Biochemist: The target is a GLPGLI family protein from Flavobacterium: MKKIFNILIVLMLFFYEKGYSQQLVQNINEIHRLKDYEGLFVNKPLKDLLKEIKPQIKTVIGFNDYPGFFNFRFTTLEQQRLRQGSVQDRVSLYVTIKEQFNWNWEERPKGKEVIWTNEDVVKYGNLTVVKIEVVTKK

The starting design is a 91-residue minibinder: MTEEELLEALLKFIEKMRRKARRAAEAGDSRSVRAIAKDVAAVLPDVLKDFRDEIRSELKDVDFDNDLEIMDSLTDLELFLIELLIKIRNR

Folding the sequences together gives this model.
């Protein structure tokens, strides 16, 4: 009996973790869900928002406005210029940040001027989300 | 003026116009947002004649009554200029 009980506990924890680990955005056409559930992310770290996004972020730019913000995109600059991919893949995710931060694309590593990297997660991931906006191409 | 210097100046112009448009949008002044977008649309293709079609393509289908679409179009142009600068500097 004790062995069966321990097995059931392990199985319940295993299934609980799998159910708990689904990302809010599985496909690019679901990016709007970040805005729909904005309250889950506001006043929380940027990295917690980005963890909910399964599609790969391919382009990023930061803006030193007051307040500052990021624009995340799911196409490369070349894909955007050549209008490659579906129109639905050309979505812009804007995330407004509470803290003042510094962004200069010219100071970024060559070849990664607009690429979101692990170093960026360390540097910017703990910044506080204030607002989410999603813009789709028509 | 070199092509690189022209692109750097145009990028600064677009950054300034985007910041102005964002401030106007935050103040609820959609008239100013639209006016800024029209100024960029009138000036930029004439200054960058070699890229006129690409610039017009970025502005195509923008709803000039929608502040967010205007702001995203200005960001598109900013990224376009950044791509051109990256390409020139890598030659």
């Amino acid at each position: 009996m004790k062995k069966i009980f321990n097995i059931l506990i392990v199985l319940m924890l295993f299934f609980y973790e799998k159910g708990y680990s689904q990302q809010l955005v599985q496909n690019i056409n679901e990016i709007h869900r970040l805005k729909d559930y904005e309250g889950l992310f506001v006043n929380k770290p940027l990295k917690d928002l980005l963890k909910e996004i399964k599609p790969q972020i391919k382009t990023v730019i930061g803006f030193n406005d007051y307040p500052g913000f990021f624009n995340f995109r799911f196409t490369t600059l070349e894909q955007q210029r050549l209008r490659q991919g579906s129109v639905q893949d050309r979505v812009s995710l804007y995330v407004t940040i509470k803290e003042q931060f510094n962004w200069n694309w010219e100071e970024r590593p060559k070849g990664k001027e607009v690429i979101w990297t692990n170093e960026d997660v360390v540097k910017y991931g703990n910044l506080t989300v204030v607002k989410i906006e999603v813009v789709t191409k028509k | 003026m070199t092509e690189e210097e022209l692109l750097e100046a145009l990028l600064k112009f677009i950054e300034k116009m985007r910041r102005k448009a964002r401030r106007a949008a935050e103040a609820g002044d959609s008239r100013s947002v639209r006016a800024i977008a029209k100024d960029v649309a009138a000036v930029l293709p004439d200054v960058l004649k070699d890229f006129r079609d690409e610039i017009r393509s970025e502005l195509k289908d923008v709803d000039f009554d929608n502040d967010l679409e205007i702001m995203d179009s200005l960001t598109d142009l900013e990224l376009f200029l950044i791509e051109l600068l990256i390409k020139i500097r890598n030659r």

How does it sit?

Structural biologist: Helix 4 lies across the target's strands and reaches target L77, R81 and W105, while helix 1 meets target F63, D65, F69 and W105. Every structure and binding effect we discuss is computed, not measured. A candidate replaces the working design only if it ranks higher.

Biochemist: What about E69S with E83V, in helix 4?

Structural biologist: E69 grazes the target; E83 rests on target L77 and forms a salt bridge with target R81. Computed binding is about unchanged. S69 has no steady contact and V83 keeps only the packing, so that bridge seems dispensable.

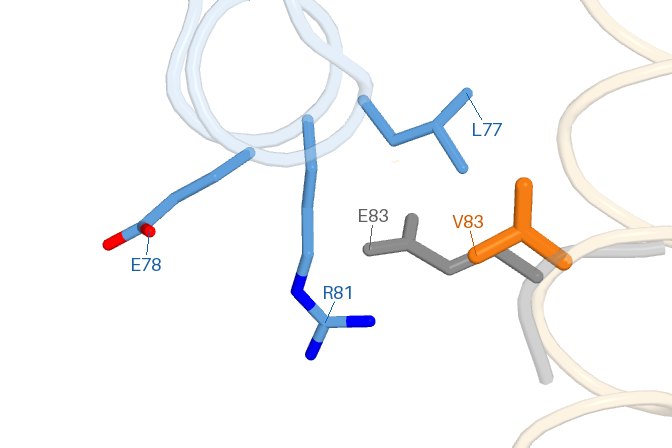
E83V near target L77, E78 and R81, with the old side chain gray, the new one orange and target residues blue. Here and below, any dashes link polar atoms that lie close in one sampled model; the text goes by what most predictions agree on, which may be fewer bonds.

Biochemist: And R22K with D76S?

Structural biologist: R22, in helix 1, touches target F69; D76, in helix 4, pairs with target R73 and K137. This candidate ranks higher and becomes the working design. K22 adds contact with target D65, S76 hydrogen-bonds to target R73, and binder T75 gains target N71. Serine may let the helix settle better, but either substitution could be responsible.

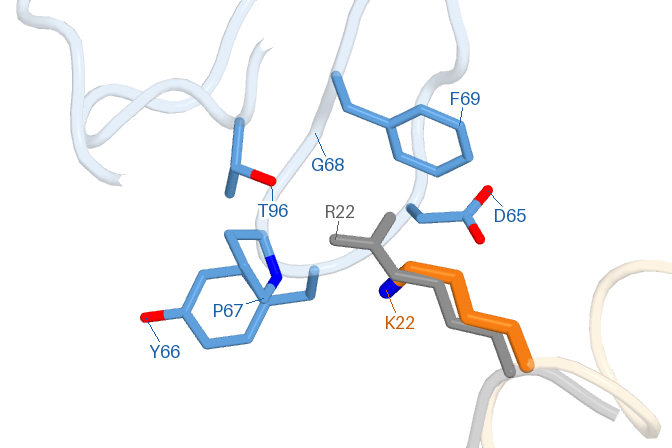
R22K near target D65, P67 and F69.

Biochemist: I82L with I86L, in helix 4?

Structural biologist: Both isoleucines lean on target W105, and I86 also meets target E113. The ranking holds steady. The leucines keep those partners, suggesting either hydrophobic shape fits.

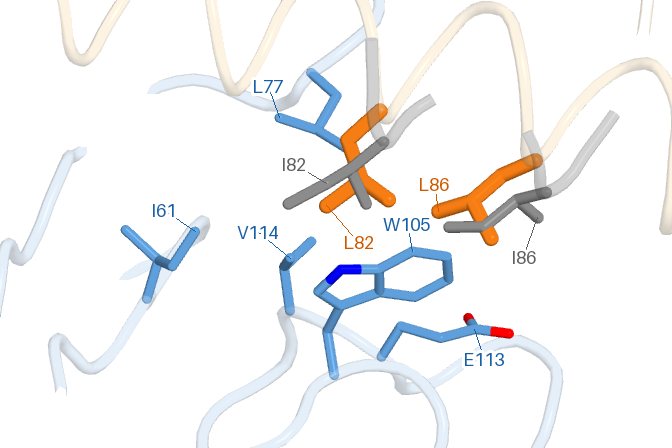
I82L and I86L near target W105, E113 and V114.

Biochemist: What happens with T75W and I82V?

Structural biologist: T75, in helix 4, touches target F63 and N71 and hydrogen-bonds to target Y94; I82 meets target W105. Computed binding goes down sharply. W75 contacts target F63, F69 and Y94, and V82 keeps its partner, but binder D72 loses a backbone hydrogen bond to target R73. Tryptophan's bulk may displace the helix, though valine could contribute.

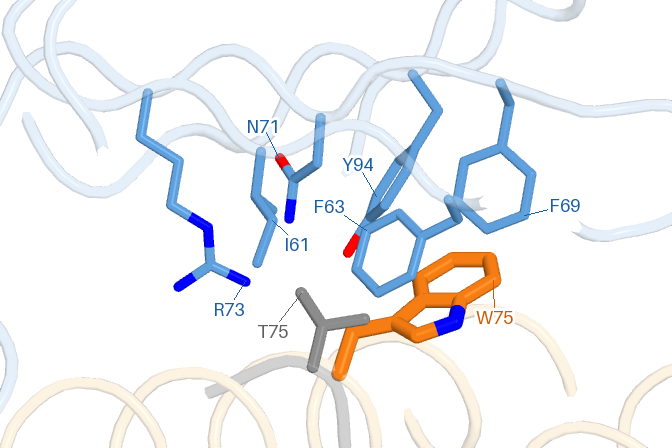
T75W near target F63, F69, N71 and Y94.

Biochemist: And I82V with M71E?

Structural biologist: I82 rests on target W105, while M71, in the same helix, brushes target Y94. This ranks far lower. The binder sits differently, with V82 on target I61 and L77, and E71 grazing target V135 and K137. The added charge or the smaller side chain may unsettle the packing. Both large drops share I82V, but neither isolates it.

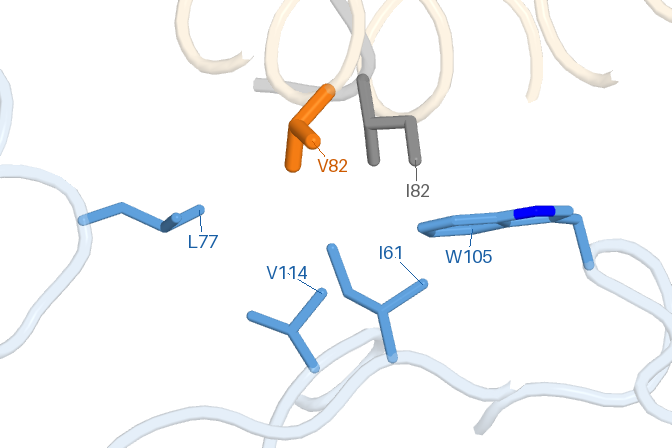
I82V near target I61, L77 and W105.

Biochemist: How about D63E with R89I?

Structural biologist: Loop residue D63 has no steady contact; R89, in helix 4, pairs with target E106. These substitutions are expected to reduce affinity. E63 remains unengaged and I89 lies against target W105, probably a poor trade for the salt bridge.

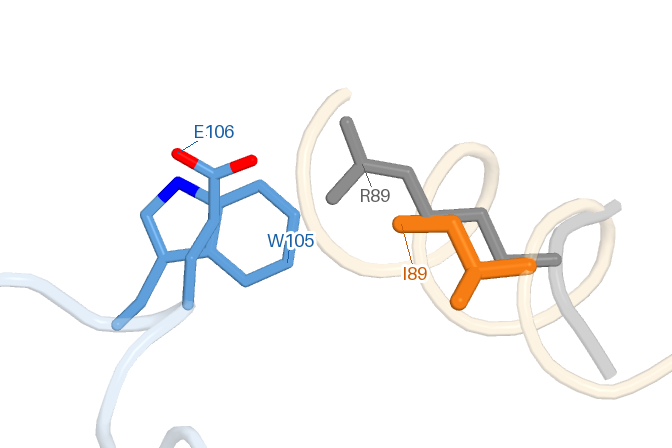
R89I near target W105 and E106.

Biochemist: E58L with T75V?

Structural biologist: E58, in helix 3, bridges to target K137; T75 touches target F63 and N71 and hydrogen-bonds to target Y94. Computed binding goes up, and both substitutions join the working design. L58 only skims the target, while V75 nestles against all three of threonine's partners. A similarly sized nonpolar group plausibly suits that aromatic patch. Binder E54 and S57 also gain contacts with target R81 and R83, so credit may be shared.

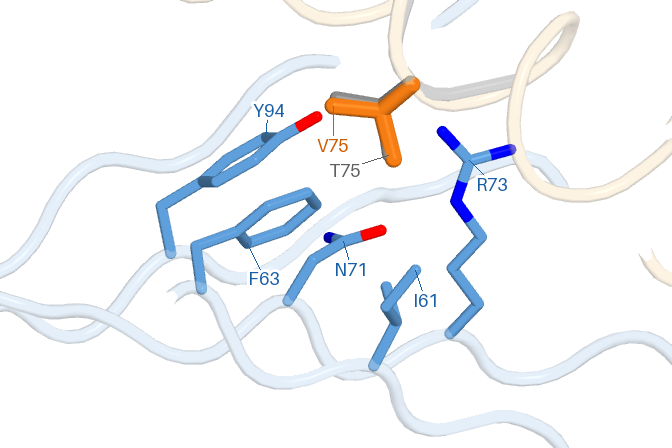
T75V near target F63, N71 and Y94.

Biochemist: What do D72Q and I86L do?

Structural biologist: D72, in helix 4, forms salt bridges with target R73 and K137 and hydrogen bonds with target S92 and Y94; I86 touches target W105 and E113. The candidate ranks lower. L86 keeps its partners, but neutral Q72 loses both bridges and the bond to tyrosine. Since I86L is tolerated alongside I82L, the lost carboxylate is the likelier cause.

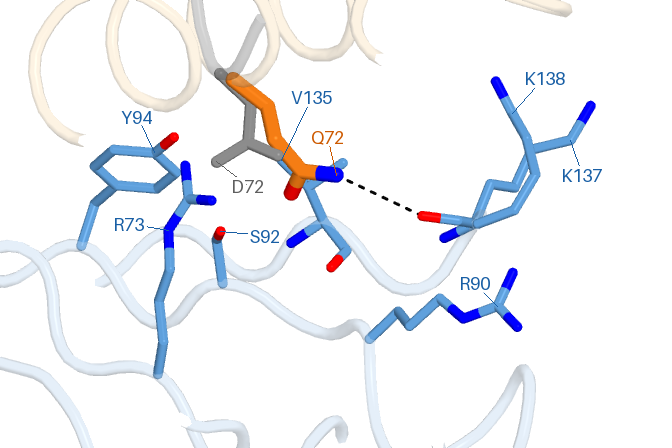
D72Q near target R73, S92, Y94 and K137.

Biochemist: E78M with E83M, in helix 4?

Structural biologist: Binder E78 brushes target I61 and F63; E83 meets target L77 and bridges to target R81. Expected affinity hardly moves. M78 settles on target F63, and M83 keeps its packing without the bridge. New salt bridges, including binder E54 to target R81, may compensate.

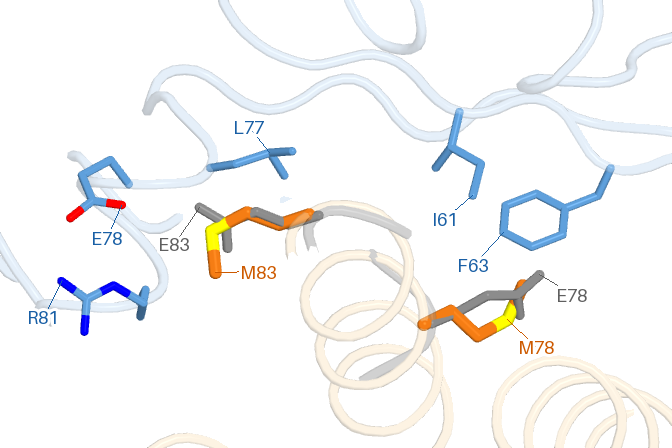
E78M and E83M near target I61, F63, L77 and R81.

Biochemist: And E78W with F80M?

Structural biologist: Binder E78 has only those glancing contacts, and nearby F80 lies against target R81. This ranks about level. W78 reaches target F63 and M80 keeps its partner, but binder L11 and V75 each lose a contact, perhaps cancelling any gain.

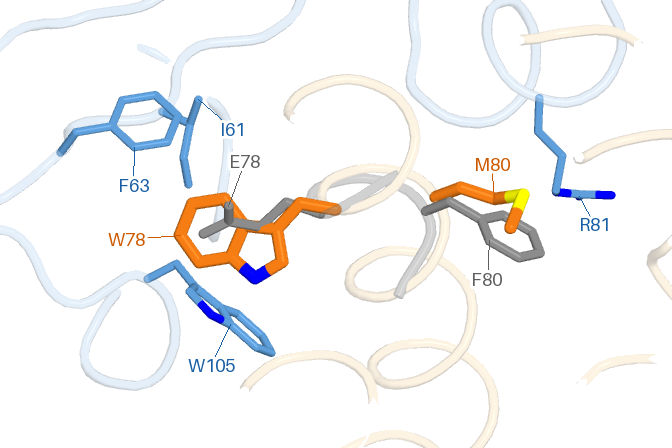
E78W and F80M near target I61, F63, R81 and W105.

Biochemist: E8R with F13Y, in helix 1?

Structural biologist: Neither original residue has a steady contact in the working design. Computed binding stays similar. Y13 remains unengaged, and R8 pairs with target E106 as binder R89 lets go, apparently just exchanging bridges.

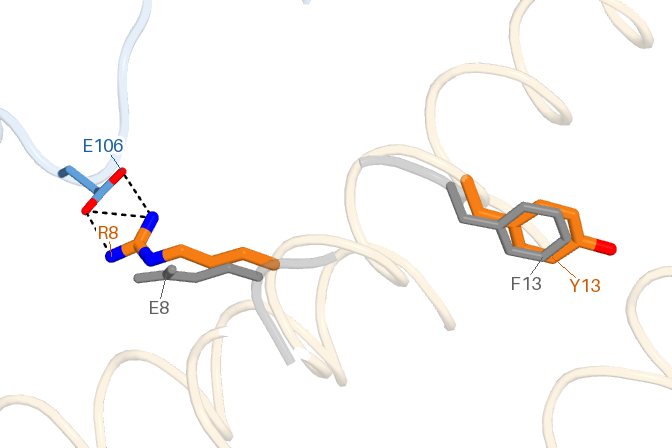
E8R and F13Y, shown with target E106.

Biochemist: What about K60E with I82R?

Structural biologist: Loop residue K60 touches target R83, and I82 sits on target W105. Computed binding goes down. E60 loses its contact; R82 still meets the tryptophan, but binder L11 no longer does. Charge may disturb this hydrophobic cluster, although the loop substitution could matter too.

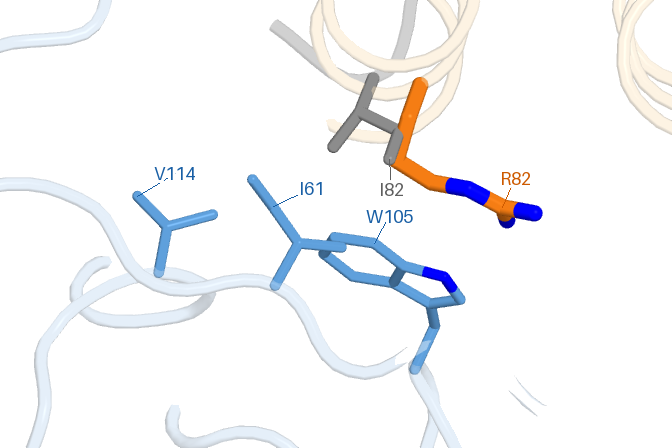
I82R near target I61, W105 and V114.

Biochemist: R19Y with E83G?

Structural biologist: R19, in helix 1, pairs with target D65; E83 engages target L77 and R81. There is little change in rank. Y19 rests against the aspartate, and G83 scarcely reaches the leucine. Binder E54 again bridges to target R81, possibly offsetting the losses.

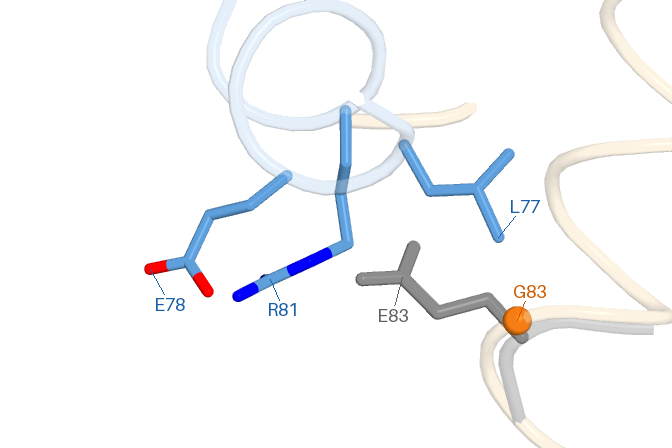
E83G near target L77, E78 and R81.

Biochemist: How do L79F and N90Q fare, in helix 4?

Structural biologist: L79 sits among target T59, I61, R73 and L77; N90 grazes target K110. Predicted affinity is much the same. F79 adds target V60, Q80 and V114, while Q90 has no steady partner. Binder I86 slips off target W105, which may offset the broader packing.

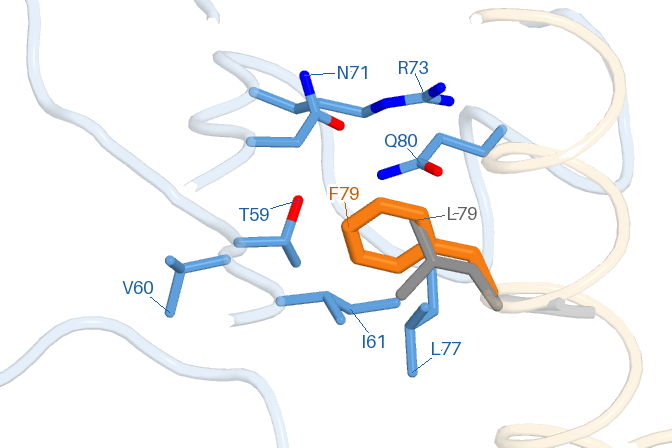
L79F near target T59, I61, R73 and L77.

Biochemist: L68S with I82L?

Structural biologist: L68, in helix 4, skims target E133 and V135; I82 touches target W105. The candidate ranks about equal. S68 still brushes the valine and L82 keeps the tryptophan, again suggesting leucine can stand in at 82.

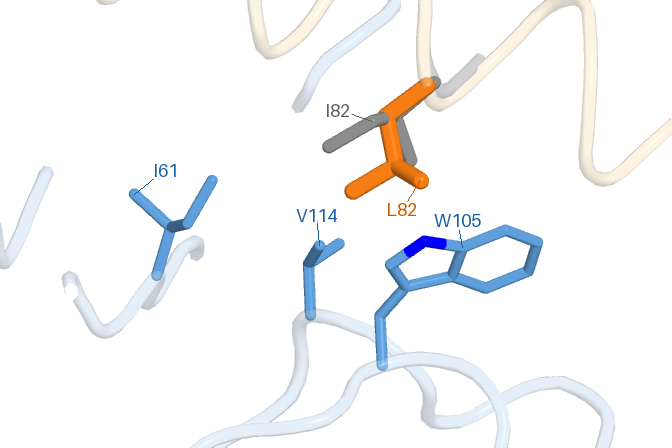
I82L near target I61, W105 and V114.

Biochemist: And D61N with E83D?

Structural biologist: Loop residue D61 pairs with target R83, and E83 with target R81. Computed binding is essentially flat. D83 preserves its bridge, while N61 only grazes target K138, so the loop's bridge appears nonessential.

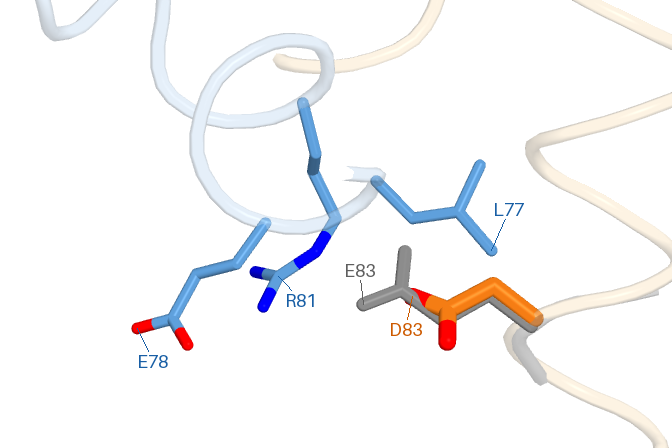
E83D near target L77, E78 and R81.

Biochemist: Which design is best overall?

Structural biologist: The one carrying R22K, E58L, T75V and D76S. It ranks far higher than the start, with a confidently predicted interface: MTEEELLEALLKFIEKMRRKAKRAAEAGDSRSVRAIAKDVAAVLPDVLKDFRDEIRSLLKDVDFDNDLEIMDSLVSLELFLIELLIKIRNR

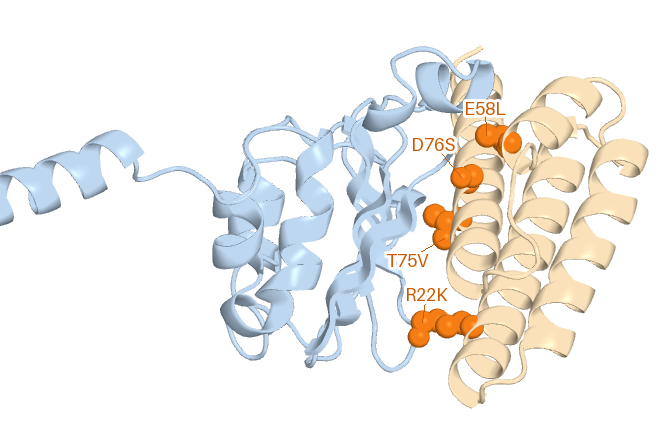
The final complex, with the target pale blue, the binder pale orange and side chains that differ from the start as orange spheres.

Biochemist: So what does this target want from a binder?

Structural biologist: The substitutions come in pairs, so individual preferences are inferred. The predictions favor an interface carried by helix 4: aspartate at 72 for target R73 and K137, compact valine at 75 against target F63 and Y94, and small, polar serine at 76. They favor sizeable hydrophobic residues at 79, beside target I61 and L77, and at 82 and 86, around target W105, plus an arginine reaching target E106. Binder R18 and K22 add support from helix 1, while positions 78 and 83 tolerate variety. The predictions argue against bulk at 75, losing the charge at 72 or 89, valine or arginine at 82, and possibly glutamate at 60 or 71.